# Recognition of ribosomal protein bS6 by an antibody Fv

The target is bS6, a protein of the small subunit of the bacterial ribosome.

Target sequence: MLTEYEMVTLFHPRLDEEGVEQVSQWLQDRIASLGGEDITVIPWGRRKLAYPIQKQLEATYIQIDFKLDGSRVAELTRAMRIHEDIMRQLVVRKQDL

Starting Fv: VH: EVQLQQSGPELVKPGASVKMSCKASGYTSTSDAVNWVKQSHGKSLEWIGRIYSEIEAAFYNQKFKGKATLTVDKSSRTAHMELRSLTSADSALYFCVRRPYGEENSRQYWGQGTTVTVSS VL: DILLTQSPAILSVSPGERVSFSCRASQSVSSHLHWYQQRTNGSPRLVIKYASTLVSGIPSRFSGSGSGTDFTLSINSVESEDIADYYCQQSKADPITFGGGTKLEIK

The site spans a sheet face, where Val8, Leu10, Trp44, Tyr61 and Leu90 lie among polar residues such as Glu6, Gln63 and Arg88, and continues into the tail, Lys94 to Leu97. Numbering is sequential along each chain. Binder residues are marked VH or VL, and unmarked residues belong to the target. All structures and binding outcomes here come from computer prediction, not experiment.

## 1. VH Ile55Phe + VH Glu56Ile + VL Gln89Leu

In the starting design, VH Ile55 rests on Val8, Arg88 and Leu90, VH Glu56 touches Tyr51, and VL Gln89 hydrogen-bonds to the Asp96 backbone. The variant is predicted to bind worse. VH Phe55 reaches additionally to Leu10 and Tyr61, and VH Ile56 meets Ala50. However, VL Leu89 cannot make the backbone bond, which may outweigh the added packing.

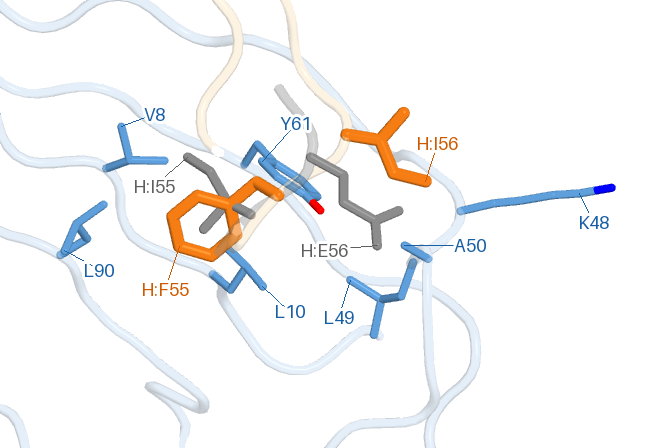
VH Ile55Phe + VH Glu56Ile near Val8, Ala50 and Leu90, with the old binder laid onto the new pose, old side chains gray, new ones orange and target residues blue. Dashes in these pictures mark polar contacts in a single prediction; some don't hold up in repeat predictions, and the text doesn't count them.

## 2. VH Ala57Gln + VH Ala58Pro + VL Ser91Thr

VH Ala57 sits against Leu10 and Tyr61, VH Ala58 grazes Arg47 and Tyr61, and VL Ser91 touches Asp96. The modelled interaction gets much weaker. VH Gln57 gains hydrogen bonds to Tyr61 and the backbone of Ala50 and Tyr51, but leaves Leu10, while VH Ile55 loses Leu90. The longer side chain or the rigid proline may displace CDR-H2.

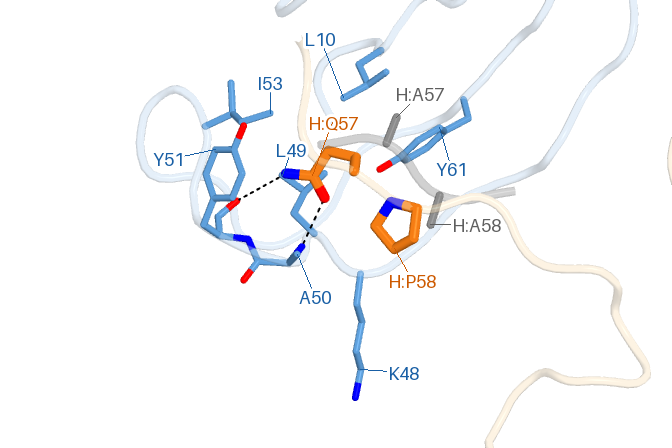
VH Ala57Gln + VH Ala58Pro beside Leu10, Ala50, Tyr51 and Tyr61.

## 3. VH Tyr52Ile

VH Tyr52 hydrogen-bonds to Glu6 and lies against Val8 and Leu90. Its replacement is inferior by the score. Isoleucine keeps only Leu90, probably because it lacks both the ring's reach and the hydroxyl that suits a carboxylate.

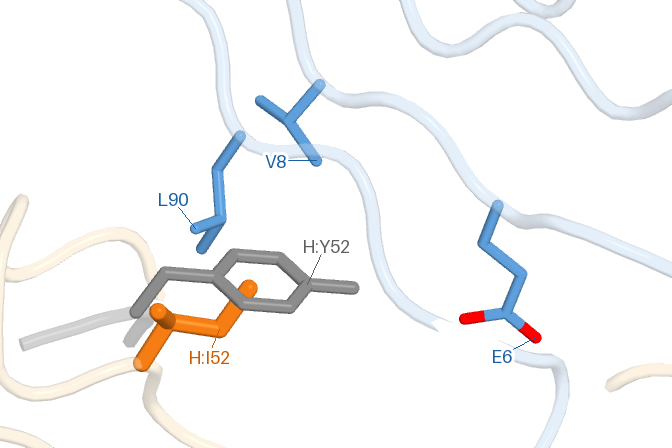
VH Tyr52Ile with Glu6, Val8 and Leu90.

## 4. VH Asn35Gln + VH Arg99Trp + VL Tyr50Asn

All three original residues hold the tail. VH Asn35 contacts Leu97 and bonds to its backbone, VH Arg99 touches Gln95 and forms a salt bridge with Asp96, and VL Tyr50 bonds to the backbone of Lys94 and Asp96. The modelled interaction gets weaker. VH Gln35 preserves its contacts, but VH Trp99 offers packing without charge, and VL Asn50 only brushes Asp96. Lost polar partners for that aspartate are a plausible cause.

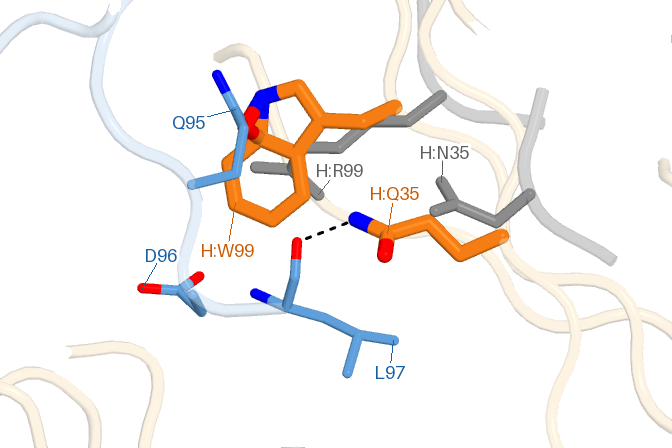
VH Arg99Trp + VH Asn35Gln with Gln95, Asp96 and Leu97.

## 5. VH Ala57Met

The methyl group of VH Ala57 touches Leu10 and Tyr61. With methionine there, the Fv is predicted to bind worse. Only the Tyr61 contact survives, and VH Tyr52 loses Val8. Together with the glutamine variant, this suggests that a small residue lets the loop settle on the sheet.

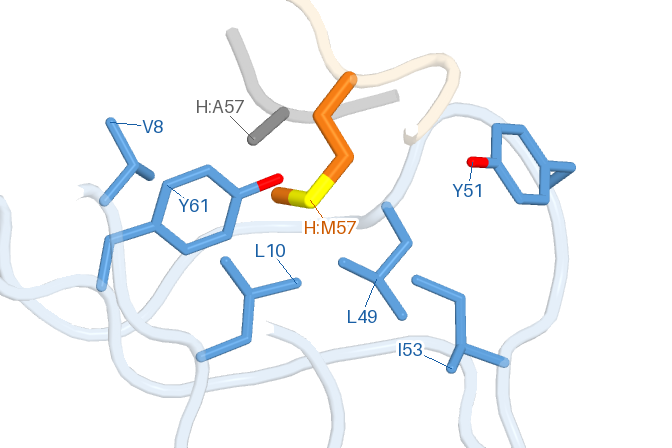
VH Ala57Met near Val8, Leu10 and Tyr61.

## 6. VL Asp94Tyr + VL Ile96Val

In CDR-L3, VL Asp94 lies against Trp44 and VL Ile96 against Leu97. The modelled interaction gets stronger, and both changes are carried forward. VL Tyr94 covers Ile42, Trp44 and Gln63 and hydrogen-bonds to Gln63, while VL Val96 makes scant contact with Leu97. An aromatic ring probably suits this largely nonpolar patch better than a carboxylate, although the changes are not tested separately.

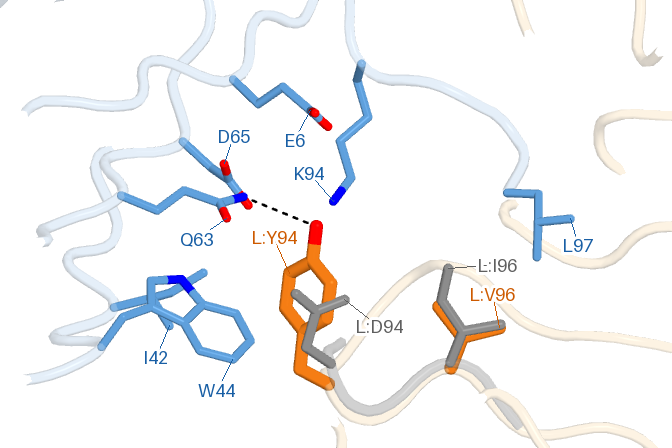
VL Asp94Tyr + VL Ile96Val with Ile42, Trp44, Gln63 and Leu97.

## 7. VH Tyr52Asn

In the best design so far, VH Tyr52 bonds to Glu6 and packs against Glu6, Val8 and Leu90. This variant is predicted to bind far worse. Asparagine just grazes Leu90, and VL Tyr94 loses Gln63. As with isoleucine, the side chain seems too short to span the site, so polarity alone is no substitute.

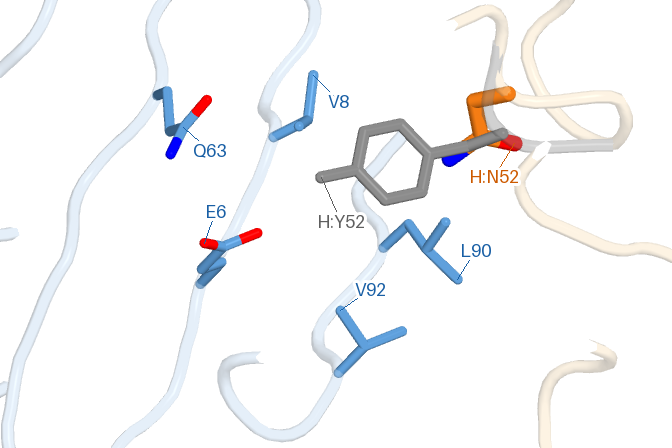
VH Tyr52Asn with Glu6, Val8, Gln63 and Leu90.

## 8. VH Arg50Lys + VH Phe59Leu + VH Tyr101Val

VH Arg50 bonds to the Leu97 backbone, VH Phe59 covers Val8, Trp44 and Tyr61, and VH Tyr101 covers Leu90 and Val92. The score is essentially unchanged, and the changes are not kept. VH Leu59 retains only Trp44 and VH Val101 only Val92, but VH Lys50 forms a salt bridge with Glu6, which may offset the reduced packing.

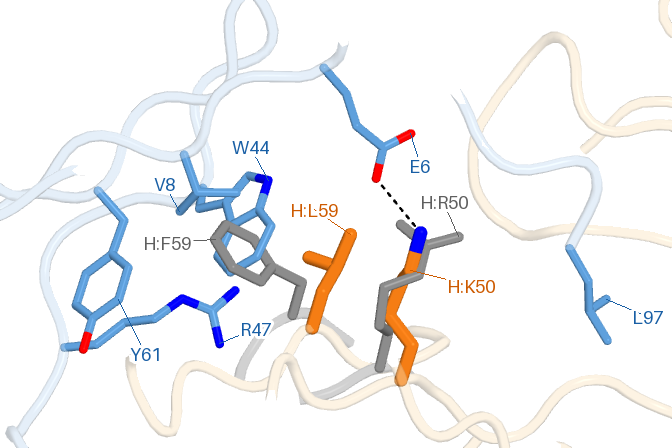
VH Phe59Leu + VH Arg50Lys with Glu6, Val8, Trp44, Tyr61 and Leu97.

## 9. VH Glu103Lys + VH Ser106Asp + VL Ser91Asp

Neither VH residue has a steady partner, whereas VL Ser91 touches Asp96 and bonds through its backbone to Lys94. Predicted binding stays about level, so the best design so far stands. VH Asp106 gains a salt bridge with Arg93, which VH Lys103 brushes. VL Asp91 loses the Lys94 bond and puts negative charge beside Asp96, so gains and losses may cancel.

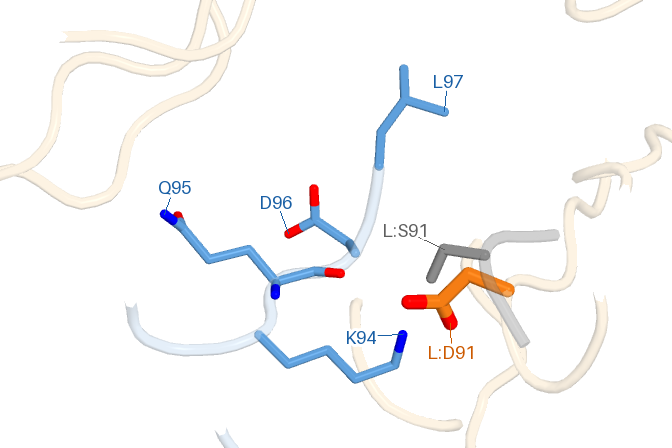
VL Ser91Asp beside Lys94, Gln95, Asp96 and Leu97.

## 10. VH Ile55Asp + VH Glu103Asp

VH Ile55 occupies the patch formed by Val8, Arg88 and Leu90, while VH Glu103 makes no lasting contact. The variant is far inferior by the score. Its placement on the target is too uncertain for contacts to be assigned. Bringing a carboxylate against Val8 and Leu90 is the likelier culprit, despite the nearby arginine.

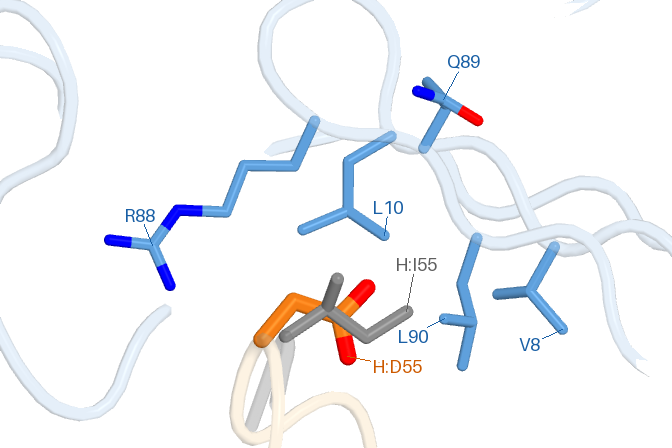
VH Ile55Asp near Val8, Arg88 and Leu90, with the variant laid onto the earlier design's pose.

## 11. VH Asn35Tyr + VL His32Gln

VH Asn35 touches Leu97 and bonds to its backbone, and VL His32 bonds to Glu4. The modelled interaction gets weaker. VL Gln32 keeps the Glu4 bond. VH Tyr35 still touches Leu97 but loses the hydrogen bond, and VH Gln108 loses that leucine, suggesting that the ring fits poorly around the tail.

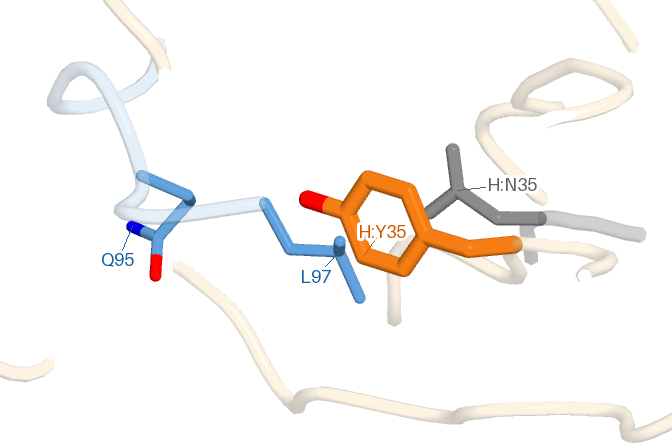
VH Asn35Tyr with Gln95 and Leu97.

## 12. VH Ile55Lys

This change alone replaces the isoleucine lying on Val8, Arg88 and Leu90. The variant is predicted to bind much worse. Lysine touches only Arg88, a like charge, and neighbouring VH Tyr52 and VH Ala57 lose packing on the sheet. Considered with the aspartate variant, the patch appears to disfavor charge of either sign.

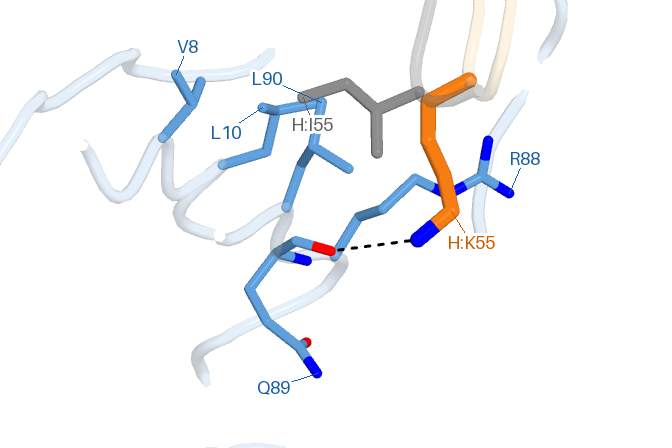
VH Ile55Lys with Val8, Arg88 and Leu90.

## 13. VH Ile55Leu

Here VH Ile55, with the same three partners, gives way to its isomer. The variant is superior by the score and becomes the best design so far. Leucine keeps all three contacts, while VH Glu54 gains a salt bridge and a backbone hydrogen bond with Arg88, and VH Glu56 reaches Ala50. Moving the branch point away from the backbone may let the loop seat more comfortably.

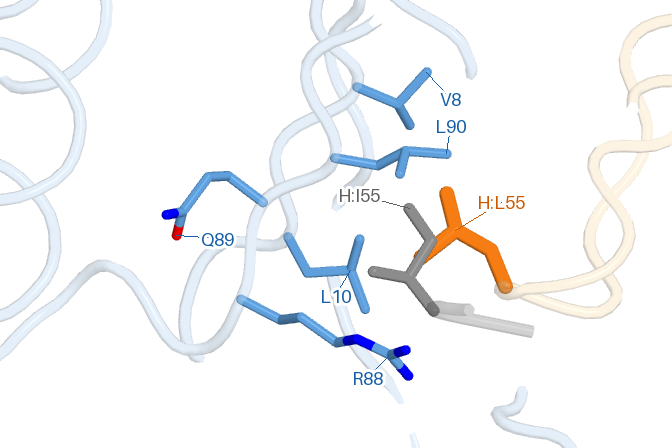
VH Ile55Leu with Val8, Arg88 and Leu90.

## 14. VH Ala33Val + VL Tyr50Arg + VL Val55Glu

VH Ala33 and VL Val55 have no steady contacts, while VL Tyr50 bonds to the Lys94 backbone and touches Asp96. The Fv is predicted to bind better, and all three changes are kept. VH Val33 takes over Gln95 from VH Arg99, and VL Gln89 and VL Phe98 now meet Leu97. Neither VL Arg50 nor VL Glu55 finds a steady partner. The tail may be better enclosed, but the contacts do not establish which change helps.

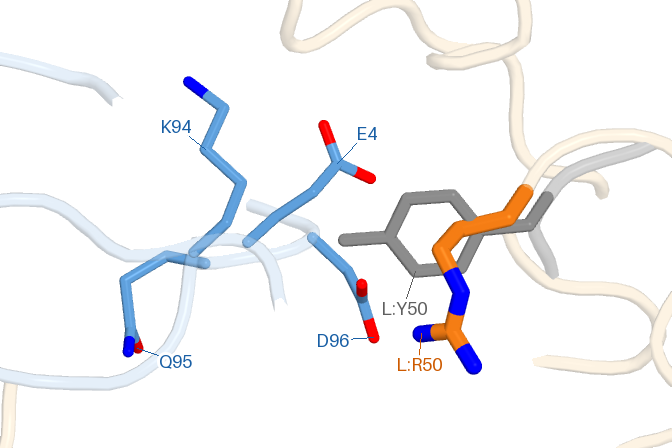
VL Tyr50Arg near Glu4, Lys94, Gln95 and Asp96.

## 15. VL Tyr94Ser

VL Tyr94 lies against Ile42 and Gln63 and hydrogen-bonds to the latter. With serine, the modelled interaction gets weaker. The short side chain makes no steady contact, and the salt bridge now joining VH Arg50 to Glu6 also disappears. A hydroxyl apparently needs the ring to carry it to this patch.

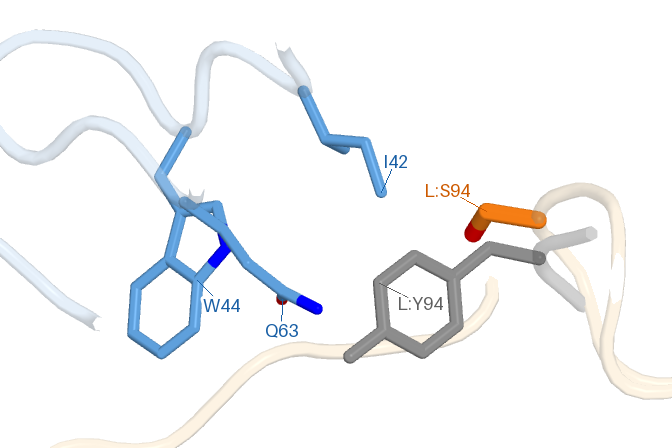
VL Tyr94Ser with Ile42, Trp44 and Gln63.

## The resulting design

Variant 14 is the best overall, combining VH Ala33Val + VH Ile55Leu with VL Tyr50Arg + VL Val55Glu + VL Asp94Tyr + VL Ile96Val. It is predicted to bind far better than the starting Fv, and its interface is modelled with confidence.

Final Fv: VH: EVQLQQSGPELVKPGASVKMSCKASGYTSTSDVVNWVKQSHGKSLEWIGRIYSELEAAFYNQKFKGKATLTVDKSSRTAHMELRSLTSADSALYFCVRRPYGEENSRQYWGQGTTVTVSS VL: DILLTQSPAILSVSPGERVSFSCRASQSVSSHLHWYQQRTNGSPRLVIKRASTLESGIPSRFSGSGSGTDFTLSINSVESEDIADYYCQQSKAYPVTFGGGTKLEIK

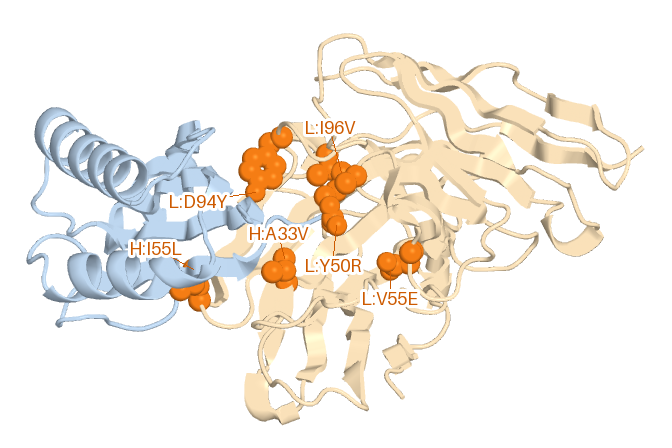
The final complex, with the target pale blue, the binder pale orange and side chains that differ from the start shown as orange spheres.

## What bS6 asks of a binder

On the sheet, the predictions favor tyrosine at VH 52, spanning Glu6, Val8 and Leu90, and at VL 94, reaching Ile42 and Gln63. They favor an aliphatic residue at VH 55, with leucine ahead of isoleucine, and a small one at VH 57. Around this core, VH Glu54 pairs with Arg88 and VH Arg50 with Glu6.

At the tail, the favored arrangement gives Asp96 a positive partner at VH 99, offers hydrogen bonds to the exposed backbone through residues such as VL Gln89, and surrounds Leu97 with largely nonpolar packing. This evidence is less direct, because these positions change only in combination.

The predictions disfavor charge at VH 55, long side chains at VH 57, shortening either key tyrosine, and probably a bulky ring at VH 35. Extra contacts at one position can still accompany weaker predicted binding when neighbouring residues lose theirs.